Engineering an antibody Fv against a DUF4440 domain-containing protein

One site on this DUF4440 domain-containing protein presents an antibody with several kinds of chemistry at once. Aromatic and aliphatic side chains lie near acidic and basic ones, spread over helices, strands and loops. A binder must cover nonpolar surface while compensating any polar group that it takes away from water.

The target sequence is: MTETTTARDFFDTYTRALLDRDATAIADLYAVPALIEFPGQAVAVSDRAQTEAFFAAAVGQYAGVNEARAEIDVIAETGHSRWVDVRWLHDGEPAERFVYQLVLTEGRWEIAVLTPMDT

The starting heavy and light variable domains are: VH: QVQLVQSGAEVKKPGASVKVSCKASGYLFLFRPIHWVRQAPGQGLEWMGWIISFGVVTNYAQKVQGRVTMTADTSTSTAYMDLRSLRSDDTAVYYCARTIKRNGITVWGQGTTVTVSS VL: DIVMTQTPLSLSVTPGQPASISCKSSQSLLKINGKYFLYWYLQKPGQPPQLLIYEASNRASGVPDRFSGSGSGTDFTLKISRVEAEDVGIYYCMQDNGTSATFGQGTKVEIK

Predicted structure:
């Protein structure tokens, strides 16, 4: 993803990777390091192979999902960082909500932080 | 509708272990906790802990810390609760449960009766 | 661990009369957004618990308006304005702060 990529363009690419269950393509959209924030514990991902392994284990959950759509709200941004509240719909039904931090590093937007939110 | 379907009843002897399964519909809540709650006969609800299957993140109630292990298989949307060194006071119905939105714990499994007797 | 204390533990009510159940937490249940991590459940015999009230005061879908929740900080109350035969069961308060969940002891409500 390039410097001029919109939040919409980023999540369209991410949606395709999720629906294809392509852990390699998913991992390419994550920064190194990246952080996933759970209550009382953070999961730090320290290299791309680790991110790919996490998603290789998780992508099976999309086997029954034919369509996924991100409803995007950019809540804060500057030239190198975007904080985005995303509500996911799977086959037209509300599924998940996350706040993401996208960071721009060397001309590429990548996910640096993922926080599950109440939907 | 979101549903949780649990494994069948178990009869165990003191000192044994039990592993109860809980199959969730879909991965819609991969990043949300699955709670385990038990209820001894004639007693109240006792929270045992939760698991988030992504990254296998757990938090256990102090009373069962050291005897319980919670795991998940994301490919089958199934959570597991393994309770070791069983005692007669572990006799209970064991529920898995999860939250929906801000409503707190809303969806409950049907319960799994575990009887510990000599 | 947050301790949840319910009173009374048992309540016998004449049909049509009000009932009130107290729940006290060992620490404040206030969220940053001004809501409370406090929930009320009814467990009827042989059934899993069912949600009545979320965030201290909001009725869950399908719950009759004779049920109301109130309170703040560490002190919370469930009220039933007119108890009916179908309200018999054990009522639990619960906190869920995202890190842990804790139930009160339960209050058995019966019709006398």
């Amino acid at each position: 993803m390039t410097e001029t990529t919109t939040a919409r363009d980023f999540f369209d690419t991410y949606t395709r990777a999720l629906l294809d269950r392509d852990a390699t393509a998913i991992a390419d959209l994550y920064a190194v390091p990246a952080l996933i924030e759970f209550p009382g514990q953070a999961v730090a991902v320290s290299d791309r192979a680790q991110t790919e392994a996490f998603f290789a284990a998780a992508v099976g959950q999309y086997a029954g999902v034919n369509e996924a759509r991100a409803e995007i709200d950019v809540i804060a941004e500057t030239g190198h960082s975007r904080w985005v509240d995303v509500r996911w719909l799977h086959d037209g039904e509300p599924a998940e909500r996350f706040v993401y931090q996208l960071v721009l590093t060397e001309g590429r937007w990548e996910i640096a932080v993922l926080t599950p939110m109440d939907t | 509708q979101v549903q949780l379907v649990q494994s069948g009843a178990e009869v165990k002897k003191p000192g044994a272990s039990v592993k109860v399964s809980c199959k969730a519909s879909g991965y819609l809540f991969l990043f949300r906790p699955i709670h385990w709650v038990r209820q001894a006969p004639g007693q109240g609800l006792e929270w045992m802990g939760w698991i988030i299957s992504f990254g296998v993140v757990t938090n256990y109630a102090q009373k069962v810390q050291g005897r319980v292990t919670m795991t998940a298989d994301t490919s089958t949307s199934t959570a597991y609760m393994d309770l070791r060194s069983l005692r007669s006071d572990d006799t209970a119905v064991y529920y898995c449960a999860r939250t929906i939105k801000r409503n707190g714990i809303t969806v409950w499994g049907q319960g799994t009766t575990v009887t510990v007797s000599s | 661990d947050i301790v949840m204390t319910q009173t009374p533990l048992s309540l016998s009510v004449t049909p049509g009369q009000p009932a009130s159940i107290s729940c006290k937490s060992s620490q404040s249940l206030l969220k940053i957004n001004g809501k409370y991590f406090l929930y009320w459940y009814l467990q009827k015999p042989g059934q899993p618990p069912q949600l009545l009230i979320y965030e201290a005061s909001n009725r869950a879908s399908g719950v009759p308006d004779r049920f109301s929740g109130s309170g703040s900080g560490t002190d919370f109350t469930l009220k039933i304005s007119r108890v009916e035969a179908e309200d018999v069961g054990i009522y639990y308060c619960m906190q869920d702060n995202g890190t842990s969940a804790t139930f009160g002891q339960g209050t058995k409500v019966e019709i006398k």

Residues are numbered sequentially along each chain, not by an antibody convention. All structures and outcomes here come from computation, and none from a laboratory measurement. Each step mutates the template, meaning the best design so far, and is compared with it.

1. The binder bearing heavy Lys101→Tyr is predicted to hold the target far better than the template. In CDR-H3, the lysine rests against target Thr119. The tyrosine keeps that contact, spreads across target Glu96, Arg97 and Asp118, and hydrogen-bonds to target Arg87. Heavy Arg32 also gains a salt bridge to target Asp118. A broad, neutral ring with a polar tip probably suits this patch of mixed charges. The mutation is carried forward.

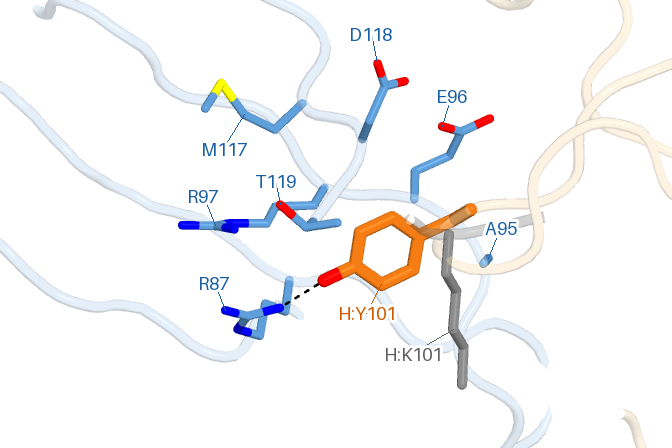
Heavy Lys101→Tyr is shown with target Arg87, Glu96, Arg97, Asp118 and Thr119, the old side chain in gray, the new in orange and target residues in blue. Each close-up shows one of several predicted models, with close polar atoms joined by dashes; the text follows the consensus of the predictions, so the two can differ.

2. Heavy Leu28→Val with heavy Leu30→Ile, placed in the template, seems strongly unfavorable to predicted binding. Of these CDR-H1 leucines, the first grazes target Gln61 and the second lies against target Ala58. The variant cannot be placed reliably on the target. Both replacements branch closer to the backbone and may alter the loop's fit, but their effects are not separated here.

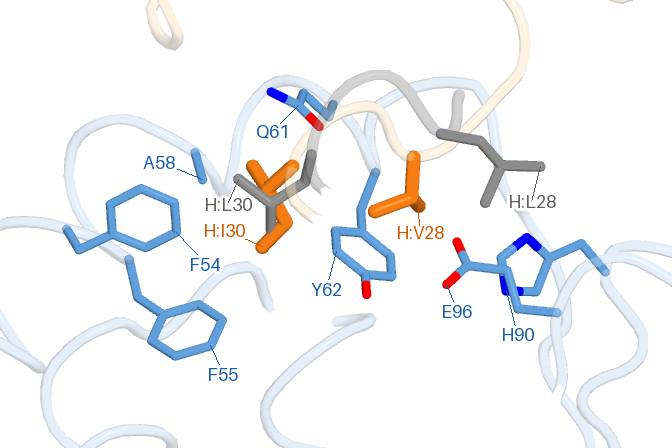
Heavy Leu28→Val and Leu30→Ile are shown with target Ala58, Gln61 and Tyr62.

3. The variant with heavy Phe29→Gly and heavy Pro33→Ser is compared with the template, and its computed binding is far worse. Heavy Phe29 only brushes target Gln61, and heavy Pro33 has no lasting target contact, so direct contacts do not explain the loss. The variant's binding geometry is uncertain, and the template stands.

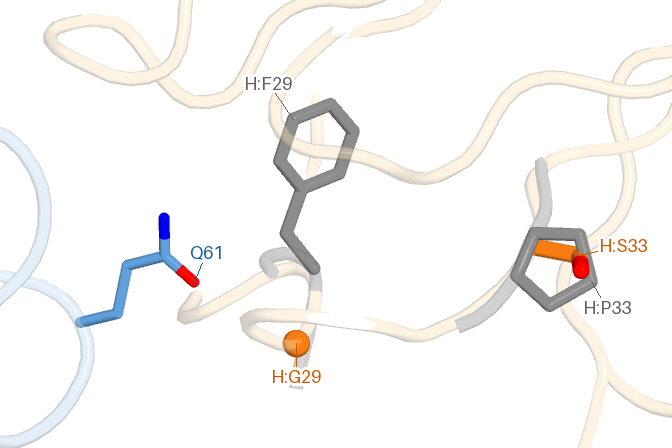
Heavy Phe29→Gly and Pro33→Ser are overlaid on the template's pose, with target Gln61 drawn.

4. The binder bearing heavy Pro33→Ser, heavy Gly55→Phe, heavy Arg102→Pro and light Asp96→Tyr is expected to bind better than the template. The serine hydrogen-bonds to the backbone of target Thr119; unlike proline, it has an amide hydrogen and a hydroxyl to offer. In CDR-H2, the phenylalanine covers target Ile36, Phe38, Val43 and Phe54, a nonpolar patch that glycine scarcely reaches. The new proline removes a positive charge near target Arg87 but gives up a backbone hydrogen bond to target Asp118. Light Tyr96 only skims target Thr119. The credit cannot be divided, and all four mutations enter the template.

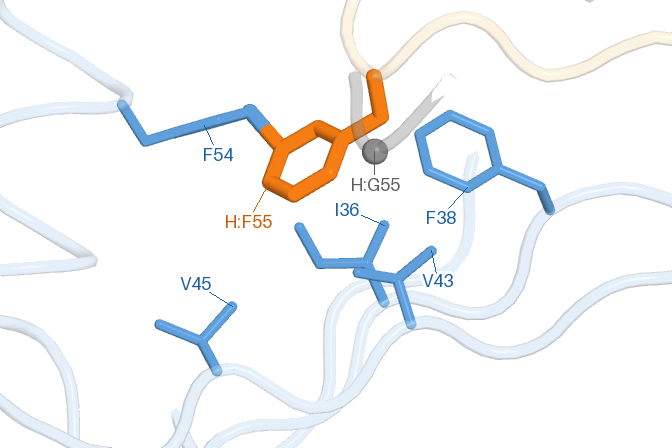
Heavy Gly55→Phe is shown with target Ile36, Phe38, Val43 and Phe54.

5. Together, heavy Phe31→Leu, heavy Thr99→Ser, heavy Tyr101→Asp and light Lys35→Leu appear highly unfavorable to modelled binding. In the template, heavy Phe31 nestles against target Phe38, Phe98, Leu114 and Pro116, heavy Thr99 holds target Thr119, and light Lys35 has no stable target partner. No dependable complex emerges. Lost aromatic packing, or a carboxylate brought near target Glu96 and Asp118, could be responsible.

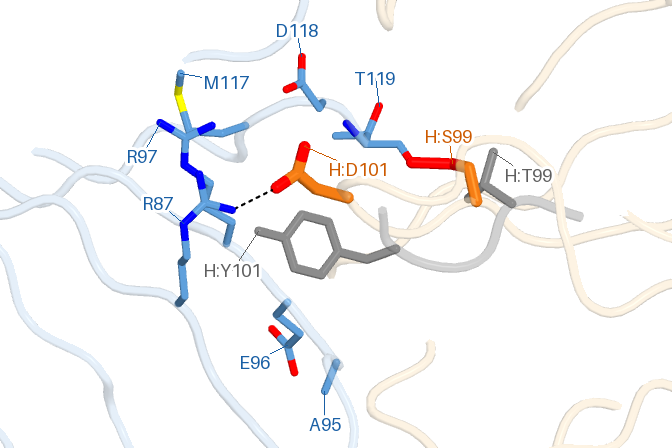
Heavy Tyr101→Asp and Thr99→Ser are shown with target Glu96, Arg97, Asp118 and Thr119.

6. The heavy Val57→Trp variant is judged far worse than the template in predicted binding. This CDR-H2 valine fits against target Phe38 and Gln41. The much larger indole may not fit the same space, although the variant's placement is too uncertain to show a clash. A hydrophobic contact does not necessarily improve with size.

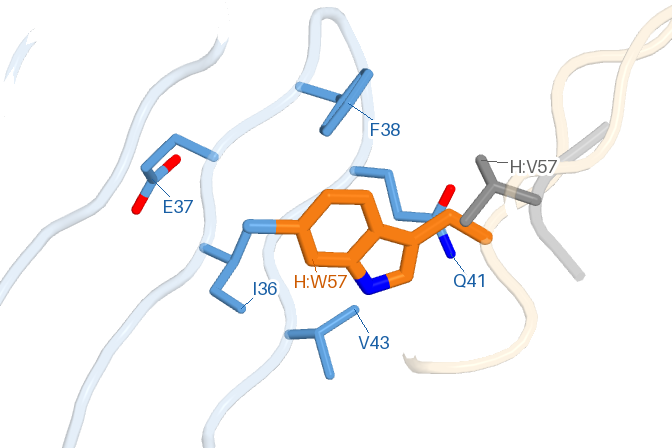
Heavy Val57→Trp is shown with target Phe38, Gln41 and Val43.

7. The binder bearing heavy Leu30→Ile and light Phe37→Arg is predicted to attach far more weakly than the template. The leucine lies along target Ala58, Gln61 and Tyr62, while the light-chain phenylalanine makes no persistent target contact. The variant has no trustworthy bound structure. Isoleucine at heavy position 30 is shared with step 2, which casts suspicion on it, but the added charge could also matter.

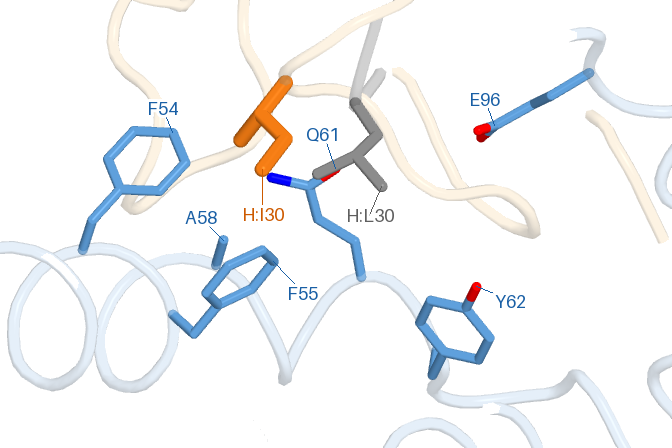
Heavy Leu30→Ile is shown with target Ala58, Gln61 and Tyr62.

8. Placing heavy Phe31→Leu, heavy Phe54→Gly, heavy Tyr101→Trp and light Tyr96→Glu in the template seems very damaging to computed binding. The three heavy-chain rings engage separate patches, around target Phe98, Ala58 and Glu96 respectively, whereas light Tyr96 is peripheral. With all of these disturbed and no reliable complex to inspect, the step says little about tryptophan itself.

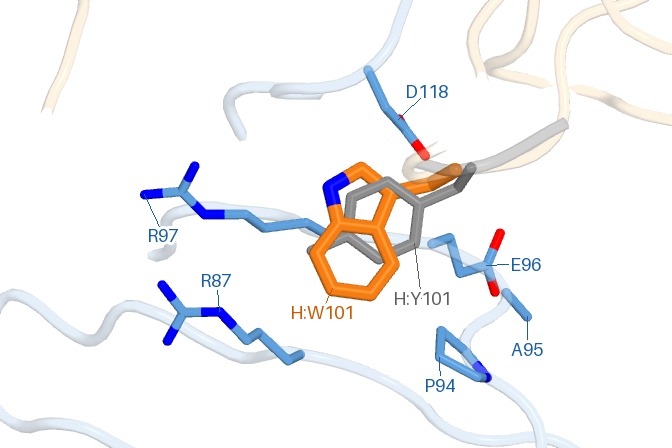
Heavy Tyr101→Trp is shown with target Pro94, Glu96, Arg97 and Asp118.

9. The variant with heavy Leu28→Val and heavy Ile34→Leu is set against the template, and its predicted binding is about equivalent. Valine grazes target Gln61 just as leucine does, and neither residue at heavy position 34 engages the target steadily. Target Asp118 loses its salt bridge to heavy Arg32 and gains one to light Lys31. The tolerance for valine points further toward heavy Leu30→Ile as the problem in step 2. The template is unchanged.

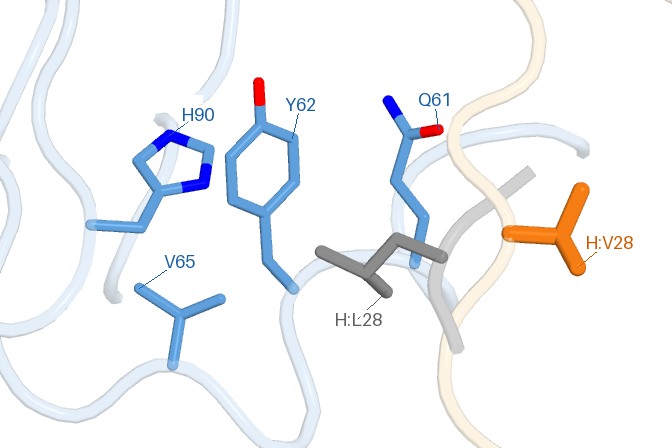
Heavy Leu28→Val is shown with target Gln61, Tyr62 and His90.

10. The binder bearing heavy Phe29→Pro, heavy Arg32→Ile, heavy Val57→Trp and light Thr99→Arg is expected to bind far worse than the template. Its position on the target is unresolved. The tryptophan, already harmful alone, may be explanation enough. In addition, isoleucine cannot reproduce the salt bridges from heavy Arg32 to target Glu96 and Asp118, and proline may disturb the backbone hydrogen bond to target Gln61.

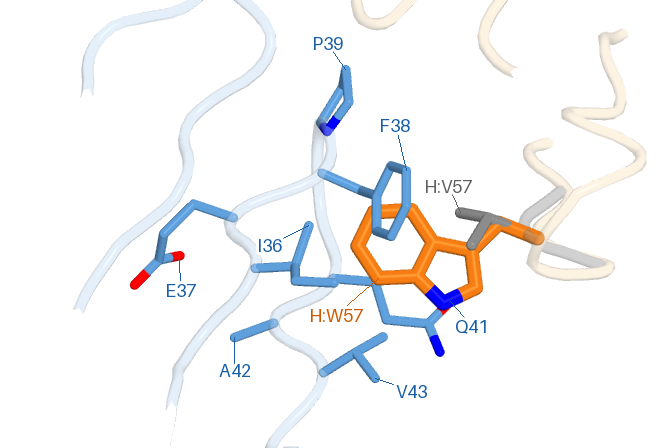
Heavy Val57→Trp is overlaid on the template's pose, with target Phe38, Pro39 and Gln41 drawn.

11. Heavy Leu28→Ile with heavy Leu30→Ile appears unfavorable to predicted binding. Heavy Ile28 gains packing against target Gln61, Tyr62 and His90. Heavy Ile30 keeps target Gln61 but trades target Ala58 and Tyr62 for target Phe54, and its neighbor, heavy Phe31, loses target Phe38 and Pro116. A plausible reading is that the loop shifts, gaining contact at the rim at the expense of the hydrophobic center.

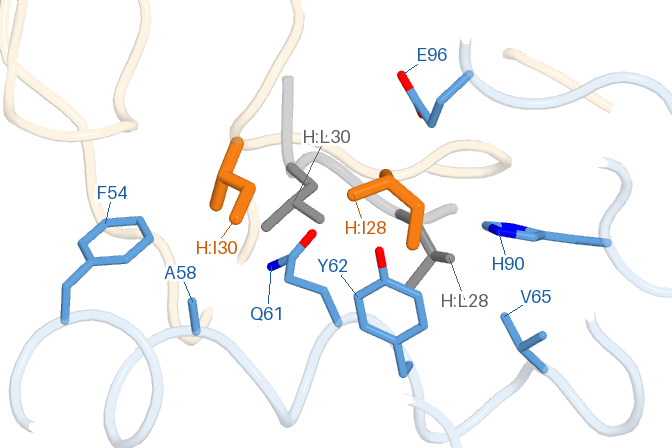
Heavy Leu28→Ile and Leu30→Ile are shown with target Phe54, Ala58, Gln61, Tyr62 and His90.

12. The variant with heavy Arg32→Tyr and heavy Phe54→Leu falls far below the template in computed binding. Tyrosine lacks the charge that pairs with target Glu96 and Asp118, and leucine lacks the flat face that meets target Phe54 and Ala58. Either loss could explain the result, and no convincing complex is available to distinguish them.

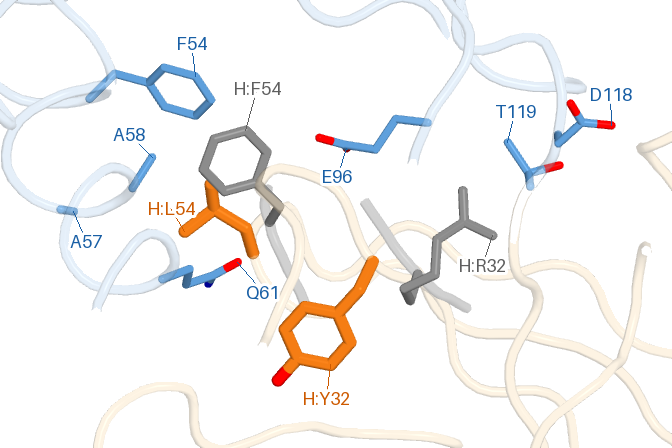
Heavy Arg32→Tyr and Phe54→Leu are shown with target Phe54, Ala58, Glu96 and Asp118.

13. The binder bearing heavy-chain Tyr27→Asn, Arg32→Glu, Phe55→Met and Tyr101→Arg is predicted to hold the target far less well than the template. It settles into no credible binding geometry. Glutamate would face the same target acids that heavy Arg32 attracts, so repulsion is a likely contributor. The rings covering target Ile36 and Pro94 are also removed, however, so no single cause is established.

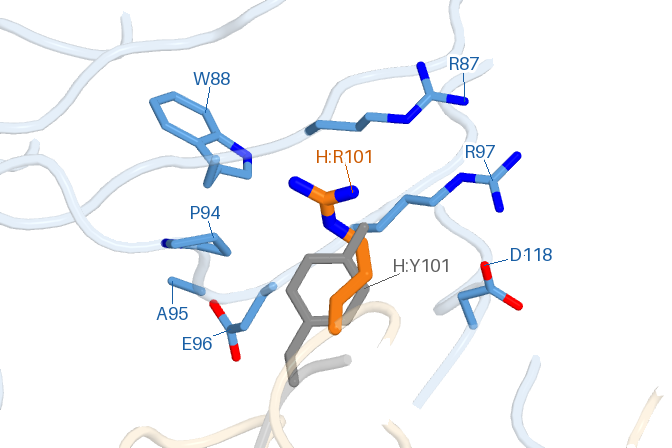
Heavy Tyr101→Arg is shown with target Arg87, Glu96, Arg97 and Asp118.

14. Heavy Tyr101→Thr, placed in the template, seems unfavorable to modelled binding. The tyrosine spans target Pro94 through Arg97 as well as target Asp118. Threonine reaches only the aspartate, to which it hydrogen-bonds, and heavy Arg32 loses its salt bridge there. Together with step 1, this suggests that the ring's breadth matters and that a hydroxyl alone cannot replace it.

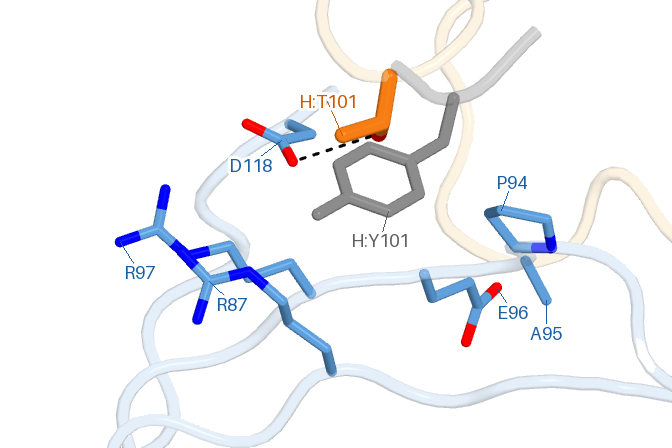
Heavy Tyr101→Thr is shown with target Pro94, Ala95, Glu96, Arg97 and Asp118.

15. The variant with heavy Phe29→Gly and light Ala101→Pro is weighed against the template, and its predicted binding is better. Glycine keeps the backbone hydrogen bond to target Gln61, which needs no binder side chain. Heavy Tyr27 and heavy Phe54 now settle against that glutamine, while heavy Phe55 loses target Val43. Light position 101, in CDR-L3, has no sustained target contact before or after. The benefit is probably indirect, through loop shape, and cannot be assigned to either mutation. The same glycine accompanies a large loss in step 3, so context appears to matter. Both mutations are carried forward.

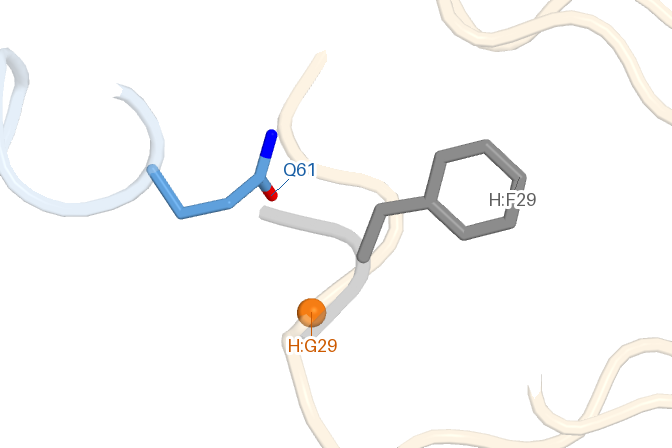
Heavy Phe29→Gly is shown with target Gln61.

16. The binder bearing heavy Arg32→Gln is expected to bind worse than the template. Glutamine preserves the hydrogen bond to the backbone of target Asp118 but forfeits the salt bridges to target Glu96 and Asp118. Heavy Ser33, Ile52 and Thr99 also lose interactions with target Thr119. This isolated mutation suggests that arginine both supplies charge and helps position the end of the target chain.

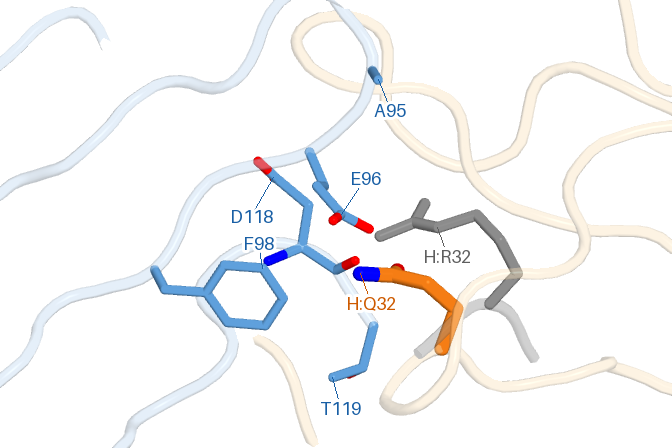
Heavy Arg32→Gln is shown with target Glu96, Asp118 and Thr119.

17. Heavy Arg32→Asp with heavy Val57→Ile appears strongly unfavorable to predicted binding. The bound arrangement is uncertain, but aspartate would put negative charge near target Glu96 and Asp118, and isoleucine would add bulk against target Phe38 and Gln41. Charge reversal is the likelier cause, given step 16, although isoleucine is not tested alone.

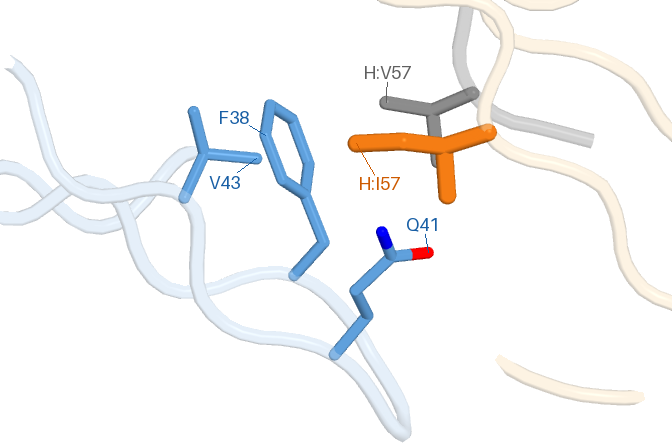
Heavy Val57→Ile is shown with target Phe38, Gln41 and Val43.

The best design is the template from step 15, which has a confidently modelled interface and is predicted to bind far better than the starting Fv. It carries heavy Phe29→Gly, Pro33→Ser, Gly55→Phe, Lys101→Tyr and Arg102→Pro, together with light Asp96→Tyr and Ala101→Pro.

Its sequence is: VH: QVQLVQSGAEVKKPGASVKVSCKASGYLGLFRSIHWVRQAPGQGLEWMGWIISFFVVTNYAQKVQGRVTMTADTSTSTAYMDLRSLRSDDTAVYYCARTIYPNGITVWGQGTTVTVSS VL: DIVMTQTPLSLSVTPGQPASISCKSSQSLLKINGKYFLYWYLQKPGQPPQLLIYEASNRASGVPDRFSGSGSGTDFTLKISRVEAEDVGIYYCMQYNGTSPTFGQGTKVEIK

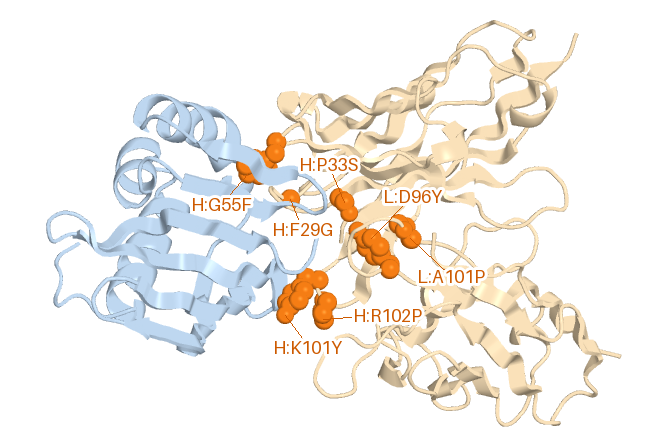
The whole final complex is shown with the target in pale blue, the binder in pale orange and the side chains that differ from the start as orange spheres.

The predictions favor an interface carried mainly by the heavy chain. On the nonpolar side, they favor phenylalanine at heavy positions 31, 54 and 55, covering the surface around target Phe38, Phe54 and Phe98, supported by leucine at heavy 30 and a compact valine at heavy 57. On the polar side, they favor heavy Arg32 for target Glu96 and Asp118, heavy Tyr101 along target Pro94 to Arg97, and small hydrogen-bonding residues at heavy 33 and 99 for the backbone of target Thr119. Single mutations support the choices at heavy 32, 57 and 101, while the rest are inferred from contacts and combined changes.

The predictions argue against neutralizing or reversing the charge at heavy 32, replacing heavy Tyr101 with a short or charged side chain, and putting tryptophan at heavy 57. With less certainty, they also disfavor isoleucine at heavy 30 and the loss of the aromatic rings at heavy 31, 54 and 55.